Side-chain recognition between a minibinder and Cas2

The target is the CRISPR-associated endonuclease Cas2 from Gammaproteobacteria, and the starting design is a helical minibinder of 85 residues.

Target sequence: MDKPLWLISYDVSHPKRLRRIYQYCSQNGWPLQKSVFVFALNKAEKAQACQELIDLLDSDEDKLLCIPFNPTAGSFHLMPPTDLVIAHDDPRLARFVQ

Starting design: SFKDLSKEQQYYLIKFMLQQAFLIMVKEGDEEFTKEVIEGAIEILKEHLNLSDEEAEEIKEEIFKIIKSGDYKKLEEYMKKILSQ

The predicted pose of the binder on its target:
């Protein structure tokens, strides 16, 4: 059974915390964009990763987003040569539902 | 560990990451970050196709060259070629 994939995005202003969360995500996930990573996590692993990420952040200054990510149904990108469209990369879709 | 992927997941994630690397290069011109995304995809590809380090490096260099050219159709054809194995 495949582990669920998650898109994790952070917004961290402090340089030391930014370096630490970047190191964590680089070791445990795959980069997609600056401050955006993919993780493969079952239920127990997600609880562990979420806690470790939260421990790296300042709850008052920093932001963290974790949403389901599913690239399994072929490419969702419509890739014209200019103004590439990433259909599921709308900033409003980064808003977690629930 | 956190990086265990099925064969099917590897296939789709490699494709998605290389498309994203292309977008970063075309939209932002950030070669260093483009390389990071490519390297992440190549580590998955190495497991997916059971590549040697040398084979993975050769593919990485070719993909980066194609992405820098801005030719998405060439990238798509190359990915199709390597992932059909």
């Amino acid at each position: 059974m495949d582990k669920p994939l998650w898109l994790i995005s952070y917004d961290v202003s402090h340089p030391k915390r930014l370096r630490r969360i970047y190191q964590y995500c680089s070791q445990n996930g795959w980069p997609l964009q600056k401050s955006v990573f993919v993780f493969a996590l079952n239920k127990a692993e997600k609880a562990q990763a979420c806690q470790e990420l939260i421990d790296l952040l300042d709850s008052d200054e920093d932001k963290l987003l974790c949403i389901p990510f599913n690239p399994t149904a072929g490419s969702f990108h419509l890739m014209p040569p200019t103004d590439l469209v990433i259909a599921h990369d709308d900033p409003r879709l980064a808003r977690f539902v629930q | 560990s956190f990086k265990d992927l099925s064969k099917e997941q590897q296939y789709y994630l490699i494709k998605f990451m290389l498309q994203q690397a292309f977008l970063i290069m075309v939209k932002e011109g950030d070669e260093e970050f483009t390389k990071e995304v490519i390297e992440g995809a190549i580590e998955i590809l190495k497991e997916h196709l059971n590549l040697s380090d040398e084979e993975a490096e050769e593919i990485k260099e070719e993909i980066f060259k194609i992405i820098k050219s801005g030719d998405y159709k060439k990238l798509e054809e190359y990915m199709k070629k390597i992932l059909s194995q």

The binder lays its first helix across target strand residues Trp30 to Gln33 and Val38, reaching Phe69, Pro71 and His77. Its N-terminal loop meets target Asn28 and Trp30, while its second helix touches target Tyr22, Trp30 and Lys34. All structures and effects described here come from computation, and none has been confirmed by experiment. Each trial makes replacements in the binder and is compared with the running best.

Trial 1. The replacement p.Leu5Tyr alters a loop leucine that rests on target Trp30. The calculation strongly disfavors it. No reliable binding pose emerges, perhaps because the larger ring cannot fit where leucine lies against the indole.

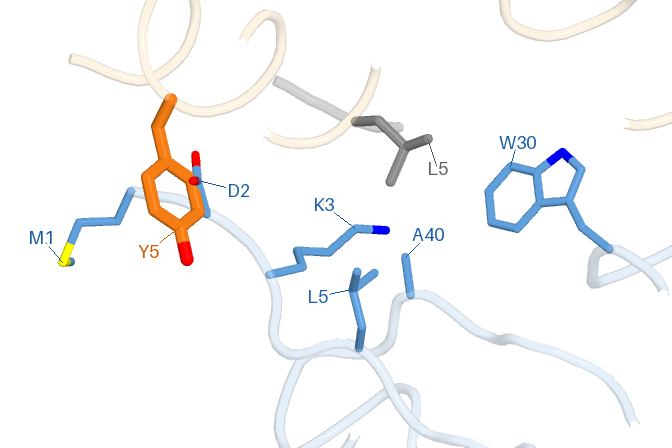
The p.Leu5Tyr variant is laid onto the earlier pose near target Asp2, Lys3 and Trp30, with the old side chain gray, the new one orange and target residues blue. In every panel, a dashed line is a polar contact in that particular model; the text follows the consensus of the predictions, so the two can differ.

Trial 2. Binder Lys3, which lies along target Asn28, Gly29 and Trp30, undergoes p.Lys3His. This is disfavored. Histidine keeps only Trp30, and binder Phe2 loses target Ala49, suggesting that the shorter side chain holds the loop less well.

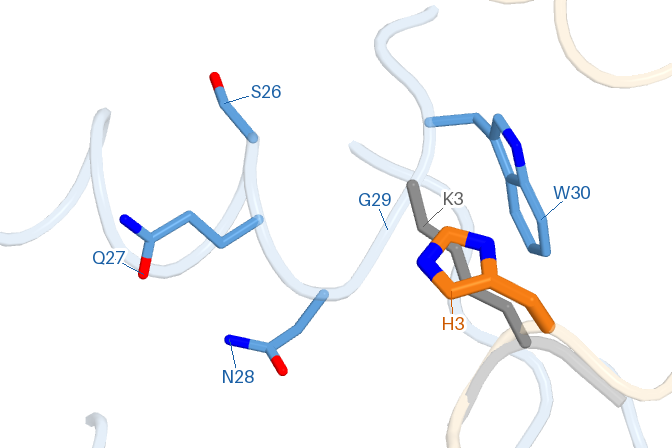
The site of p.Lys3His is shown with target Asn28, Gly29 and Trp30.

Trial 3. In the fourth helix, p.Tyr72His replaces a ring that touches target Met79. The calculation is indifferent, and tyrosine stays. Histidine makes no lasting contact with the target, so this peripheral packing probably contributes little.

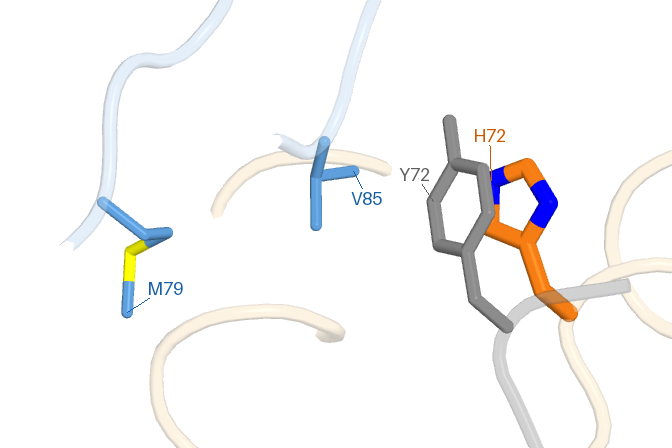
Target Met79 and Val85 accompany p.Tyr72His.

Trial 4. The replacement p.Ile44Thr changes a second-helix residue packed against target Trp30. The variant is disfavored. Threonine hydrogen-bonds to the tryptophan, while binder Gln19 loses its bond to target His77. The new polar contact apparently fails to repay the lost hydrocarbon surface.

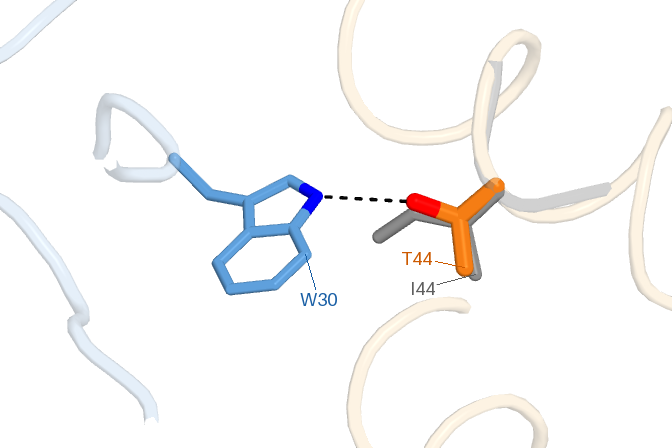
Target Trp30 is drawn beside p.Ile44Thr.

Trial 5. Binder Leu13 sits on target Trp30 and Val38, and p.Leu13Glu makes it acidic. It is strongly disfavored by the calculation. The model finds no dependable pose, plausibly because a charge must shed water to enter this nonpolar patch.

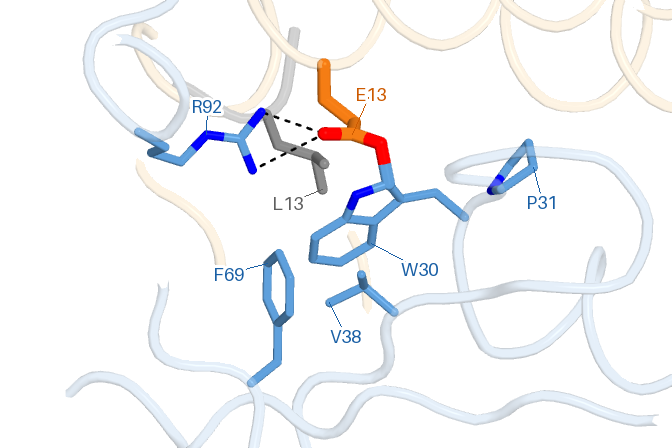
The site of p.Leu13Glu is shown with target Trp30, Pro31 and Val38.

Trial 6. Here p.Leu13Arg, p.Phe16Trp and p.Glu36Asp come together. Leucine contacts target Trp30 and Val38, phenylalanine fits among target Leu32, Phe69, Pro71 and His77, and glutamate hydrogen-bonds to target Tyr22. The set is strongly disfavored, and its placement is uncertain. A charge at position 13 is again suspect, but the three effects cannot be separated.

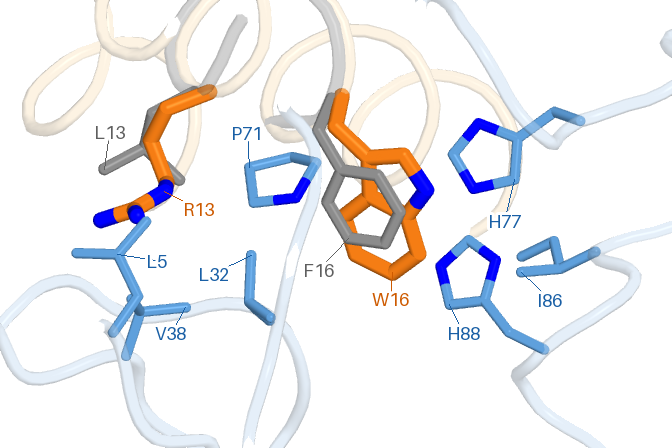
The variant with p.Leu13Arg and p.Phe16Trp is laid onto the earlier pose near target Leu32, Val38, Pro71 and His77.

Trial 7. With p.Phe16Val, the ring nestled among target Leu32, Phe69, Pro71 and His77 gives way to a small branched group. The calculation disfavors this. Valine only grazes Leu32 and Pro71, and probably leaves the hollow underfilled.

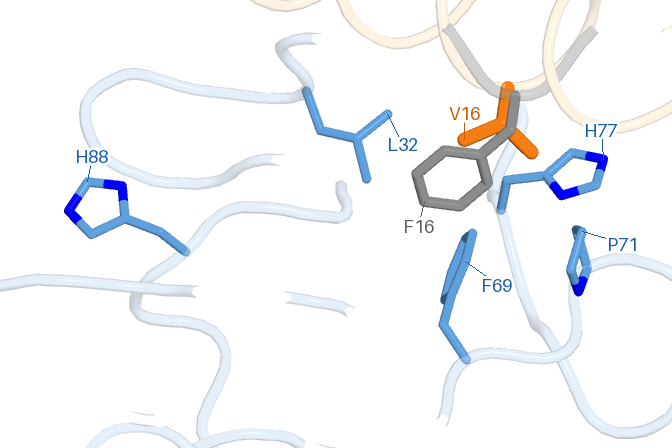
Target Leu32, Phe69, Pro71 and His77 surround p.Phe16Val.

Trial 8. The replacement p.Phe33Glu changes a second-helix ring lying against target Gln33 and Lys34. It is favored and enters the running best. Glutamate keeps both contacts and adds a hydrogen bond to the Lys34 backbone. Binder Gln20 gains a bond to target Gln33, binder Glu36 reaches target Pro31, and binder Val37 moves from Pro31 to Leu32. This polar edge seems to suit a hydrogen-bond acceptor better than a nonpolar ring.

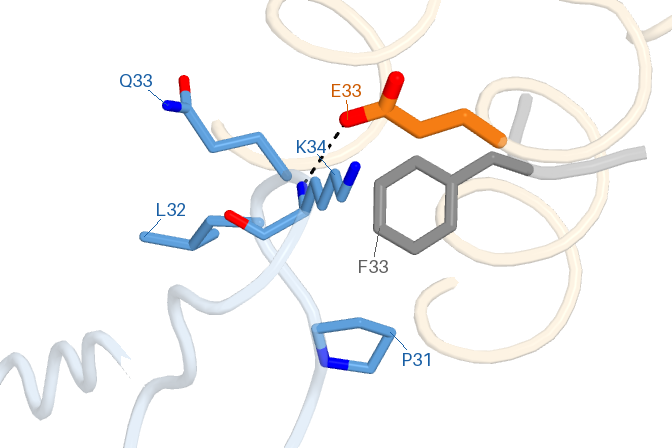
The site of p.Phe33Glu is shown with target Gln33 and Lys34.

Trial 9. This trial joins p.Phe2Tyr, p.Gln20Val and p.Ile44Gln. Phenylalanine touches target Asn28, Leu41, Glu45, Gln48 and Ala49, glutamine hydrogen-bonds to target Gln33 and the Leu32 backbone, and isoleucine lies on target Trp30. The calculation strongly disfavors the combination. No trustworthy pose remains to show which replacement is responsible.

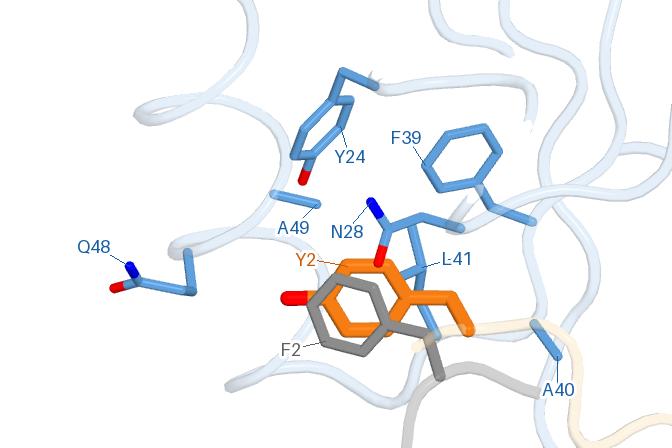
Target Asn28, Leu41, Gln48 and Ala49 are drawn around p.Phe2Tyr.

Trial 10. Binder Gln20, which packs on target Leu32 and bonds to its backbone and to target Gln33, undergoes p.Gln20Arg. Favored by the calculation, arginine is carried forward. It gives up those contacts and lies against target His77. Its long, flexible chain may suit that ring, although the contacts alone do not explain the gain.

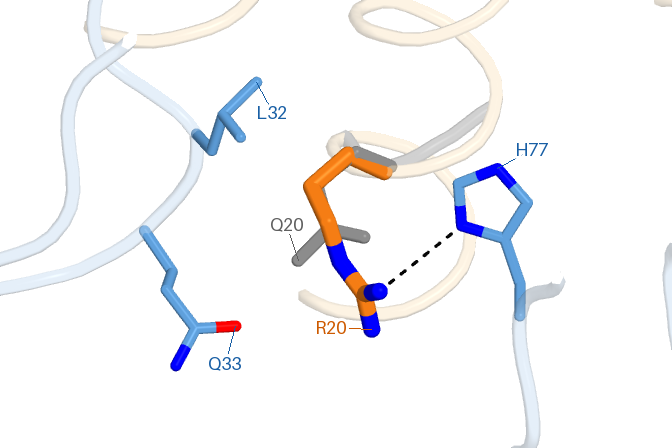
The site of p.Gln20Arg is shown with target Leu32, Gln33 and His77.

Trial 11. The replacement p.Tyr12Glu removes a first-helix ring from target Pro71 and Thr72. The effect is neutral, and tyrosine is retained. Glutamate touches only Thr72. Binder Glu8 no longer sits near the like-charged target Asp2, but binder Asp30 loses its salt bridge to target Lys34, so gains and losses may cancel.

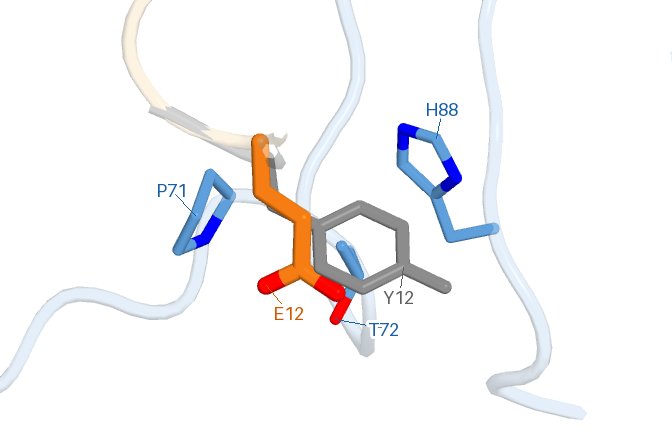
Target Pro71 and Thr72 are drawn beside p.Tyr12Glu.

Trial 12. Next, p.Arg20Trp exchanges the arginine resting on target His77 for an indole. This is strongly disfavored. Tryptophan packs on target Leu32 and hydrogen-bonds to its backbone and to target Gln33, much as glutamine did. Those contacts do not account for the penalty, which may reflect rigid bulk.

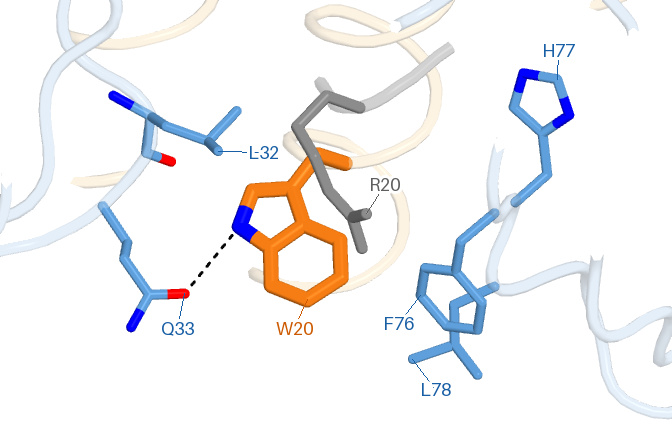
Target Leu32, Gln33 and His77 flank p.Arg20Trp.

Trial 13. The replacements are p.Phe2Pro, p.Arg20Glu and p.Glu33Met. Beforehand, phenylalanine lies by target Asn28 and Leu41, among others, arginine meets target His77, and glutamate bonds to the target Lys34 backbone. The calculation disfavors the trio. The pose shifts, with proline on target Trp30, Glu20 bonded to target Gln33 and His77, and methionine packing without the backbone bond. Binder Asp4 gains a salt bridge to target Lys3, while binder Lys3 loses several contacts. Undoing two earlier gains may explain the result, though neither is isolated.

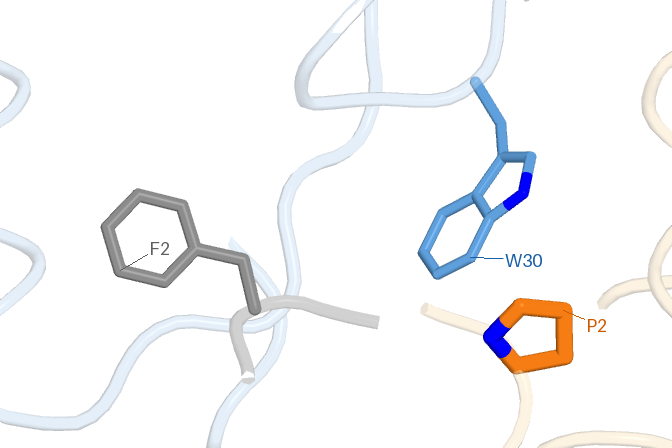
For p.Phe2Pro, the old binder is laid onto the new pose beside target Trp30.

Trial 14. Another set combines p.Met17Ile, p.Ile24Val and p.Glu33Lys. Methionine covers target Trp30 and Pro31, isoleucine touches target Gln33, and glutamate engages target Gln33 and Lys34. It is strongly disfavored, with no credible pose. Repulsion between the new lysine and target Lys34 is one possible cause, and altered packing is another.

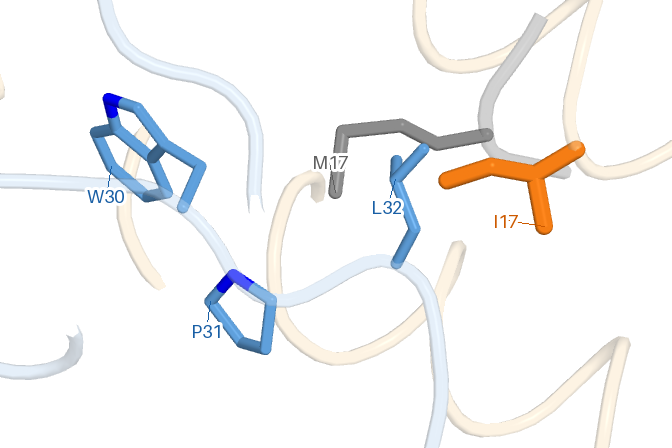
The site of p.Met17Ile is shown with target Trp30, Pro31 and Leu32.

Trial 15. Here p.Phe2Pro accompanies p.Glu8Lys and p.Tyr12Glu. The phenylalanine lies by target Asn28 and Leu41, the glutamate near target Asp2, and the tyrosine on target Pro71 and Thr72. The calculation favors the set, and all three join the running best. Proline brushes target Trp30, Lys8 has no persistent partner, and Glu12 touches Thr72. Binder Asp4 forms a salt bridge with target Lys3 and binder Gln19 packs on target Met79, while binder Lys3 loses contacts with target Ser26, Asn28 and Gly29. Relief of charge repulsion and the rearranged loop may both help, but no single replacement can be credited.

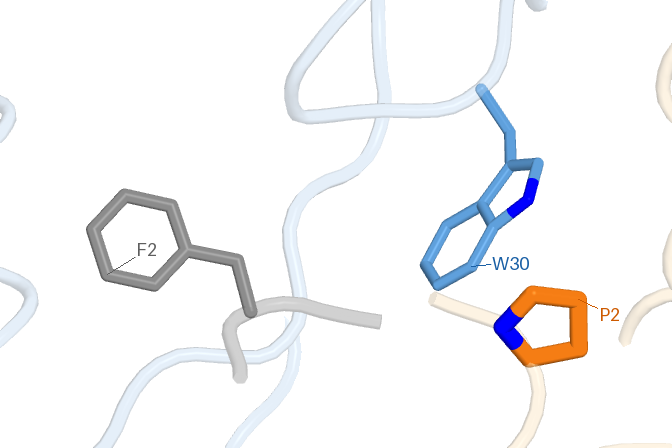
Target Trp30 is drawn with p.Phe2Pro, the old binder being laid onto the new pose.

Trial 16. Binder Met17, lying over target Trp30 and Pro31, undergoes p.Met17Tyr. The result is strongly disfavored. Tyrosine adds a bond to the Trp30 backbone and reaches target Leu32 and Val38, but binder Leu13 leaves Trp30 and Val38 for target Leu5 and Pro71. The ring appears to gain its contacts by crowding out a well-seated neighbor.

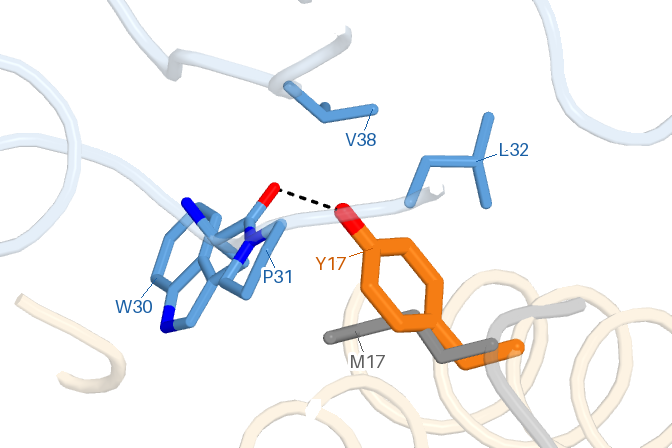
Target Trp30, Pro31, Leu32 and Val38 surround p.Met17Tyr.

Trial 17. The replacement p.Glu43Phe alters a second-helix glutamate that hydrogen-bonds to target Trp30. It is disfavored by the calculation. Phenylalanine hardly reaches the indole, and although binder Leu23 gains target His77 and Met79, that apparently does not offset the lost bond.

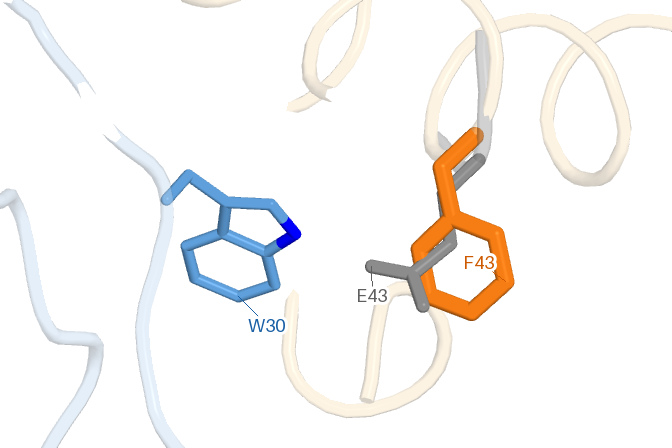
The site of p.Glu43Phe is shown with target Trp30.

The best design overall comes from trial 15 and carries p.Phe2Pro, p.Glu8Lys, p.Tyr12Glu, p.Gln20Arg and p.Phe33Glu. It is strongly favored over the start, and its interface is predicted with confidence.

Final design: SPKDLSKKQQYELIKFMLQRAFLIMVKEGDEEETKEVIEGAIEILKEHLNLSDEEAEEIKEEIFKIIKSGDYKKLEEYMKKILSQ

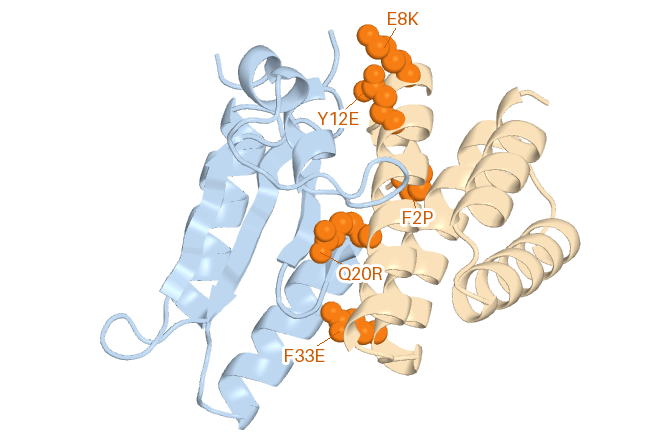
The final complex is shown with the target pale blue, the binder pale orange and side chains that differ from the start as orange spheres.

The predictions favor a closely fitted nonpolar center, with binder Leu5, Leu13, Met17 and Ile44 around target Trp30, and binder Phe16 filling the hollow by target Leu32, Phe69 and Pro71. At the rim they favor polar side chains on the binder: Glu43 bonding to target Trp30, Glu33 to the target Lys34 backbone, and a flexible Arg20, which in the final model bonds to target Gln33. Binder positions 12 and 72 appear tolerant. The changes to avoid are a charge at binder position 13, a small residue at 16, threonine at 44, and bulky rings at 5, 17 or 20, even when they offer additional contacts.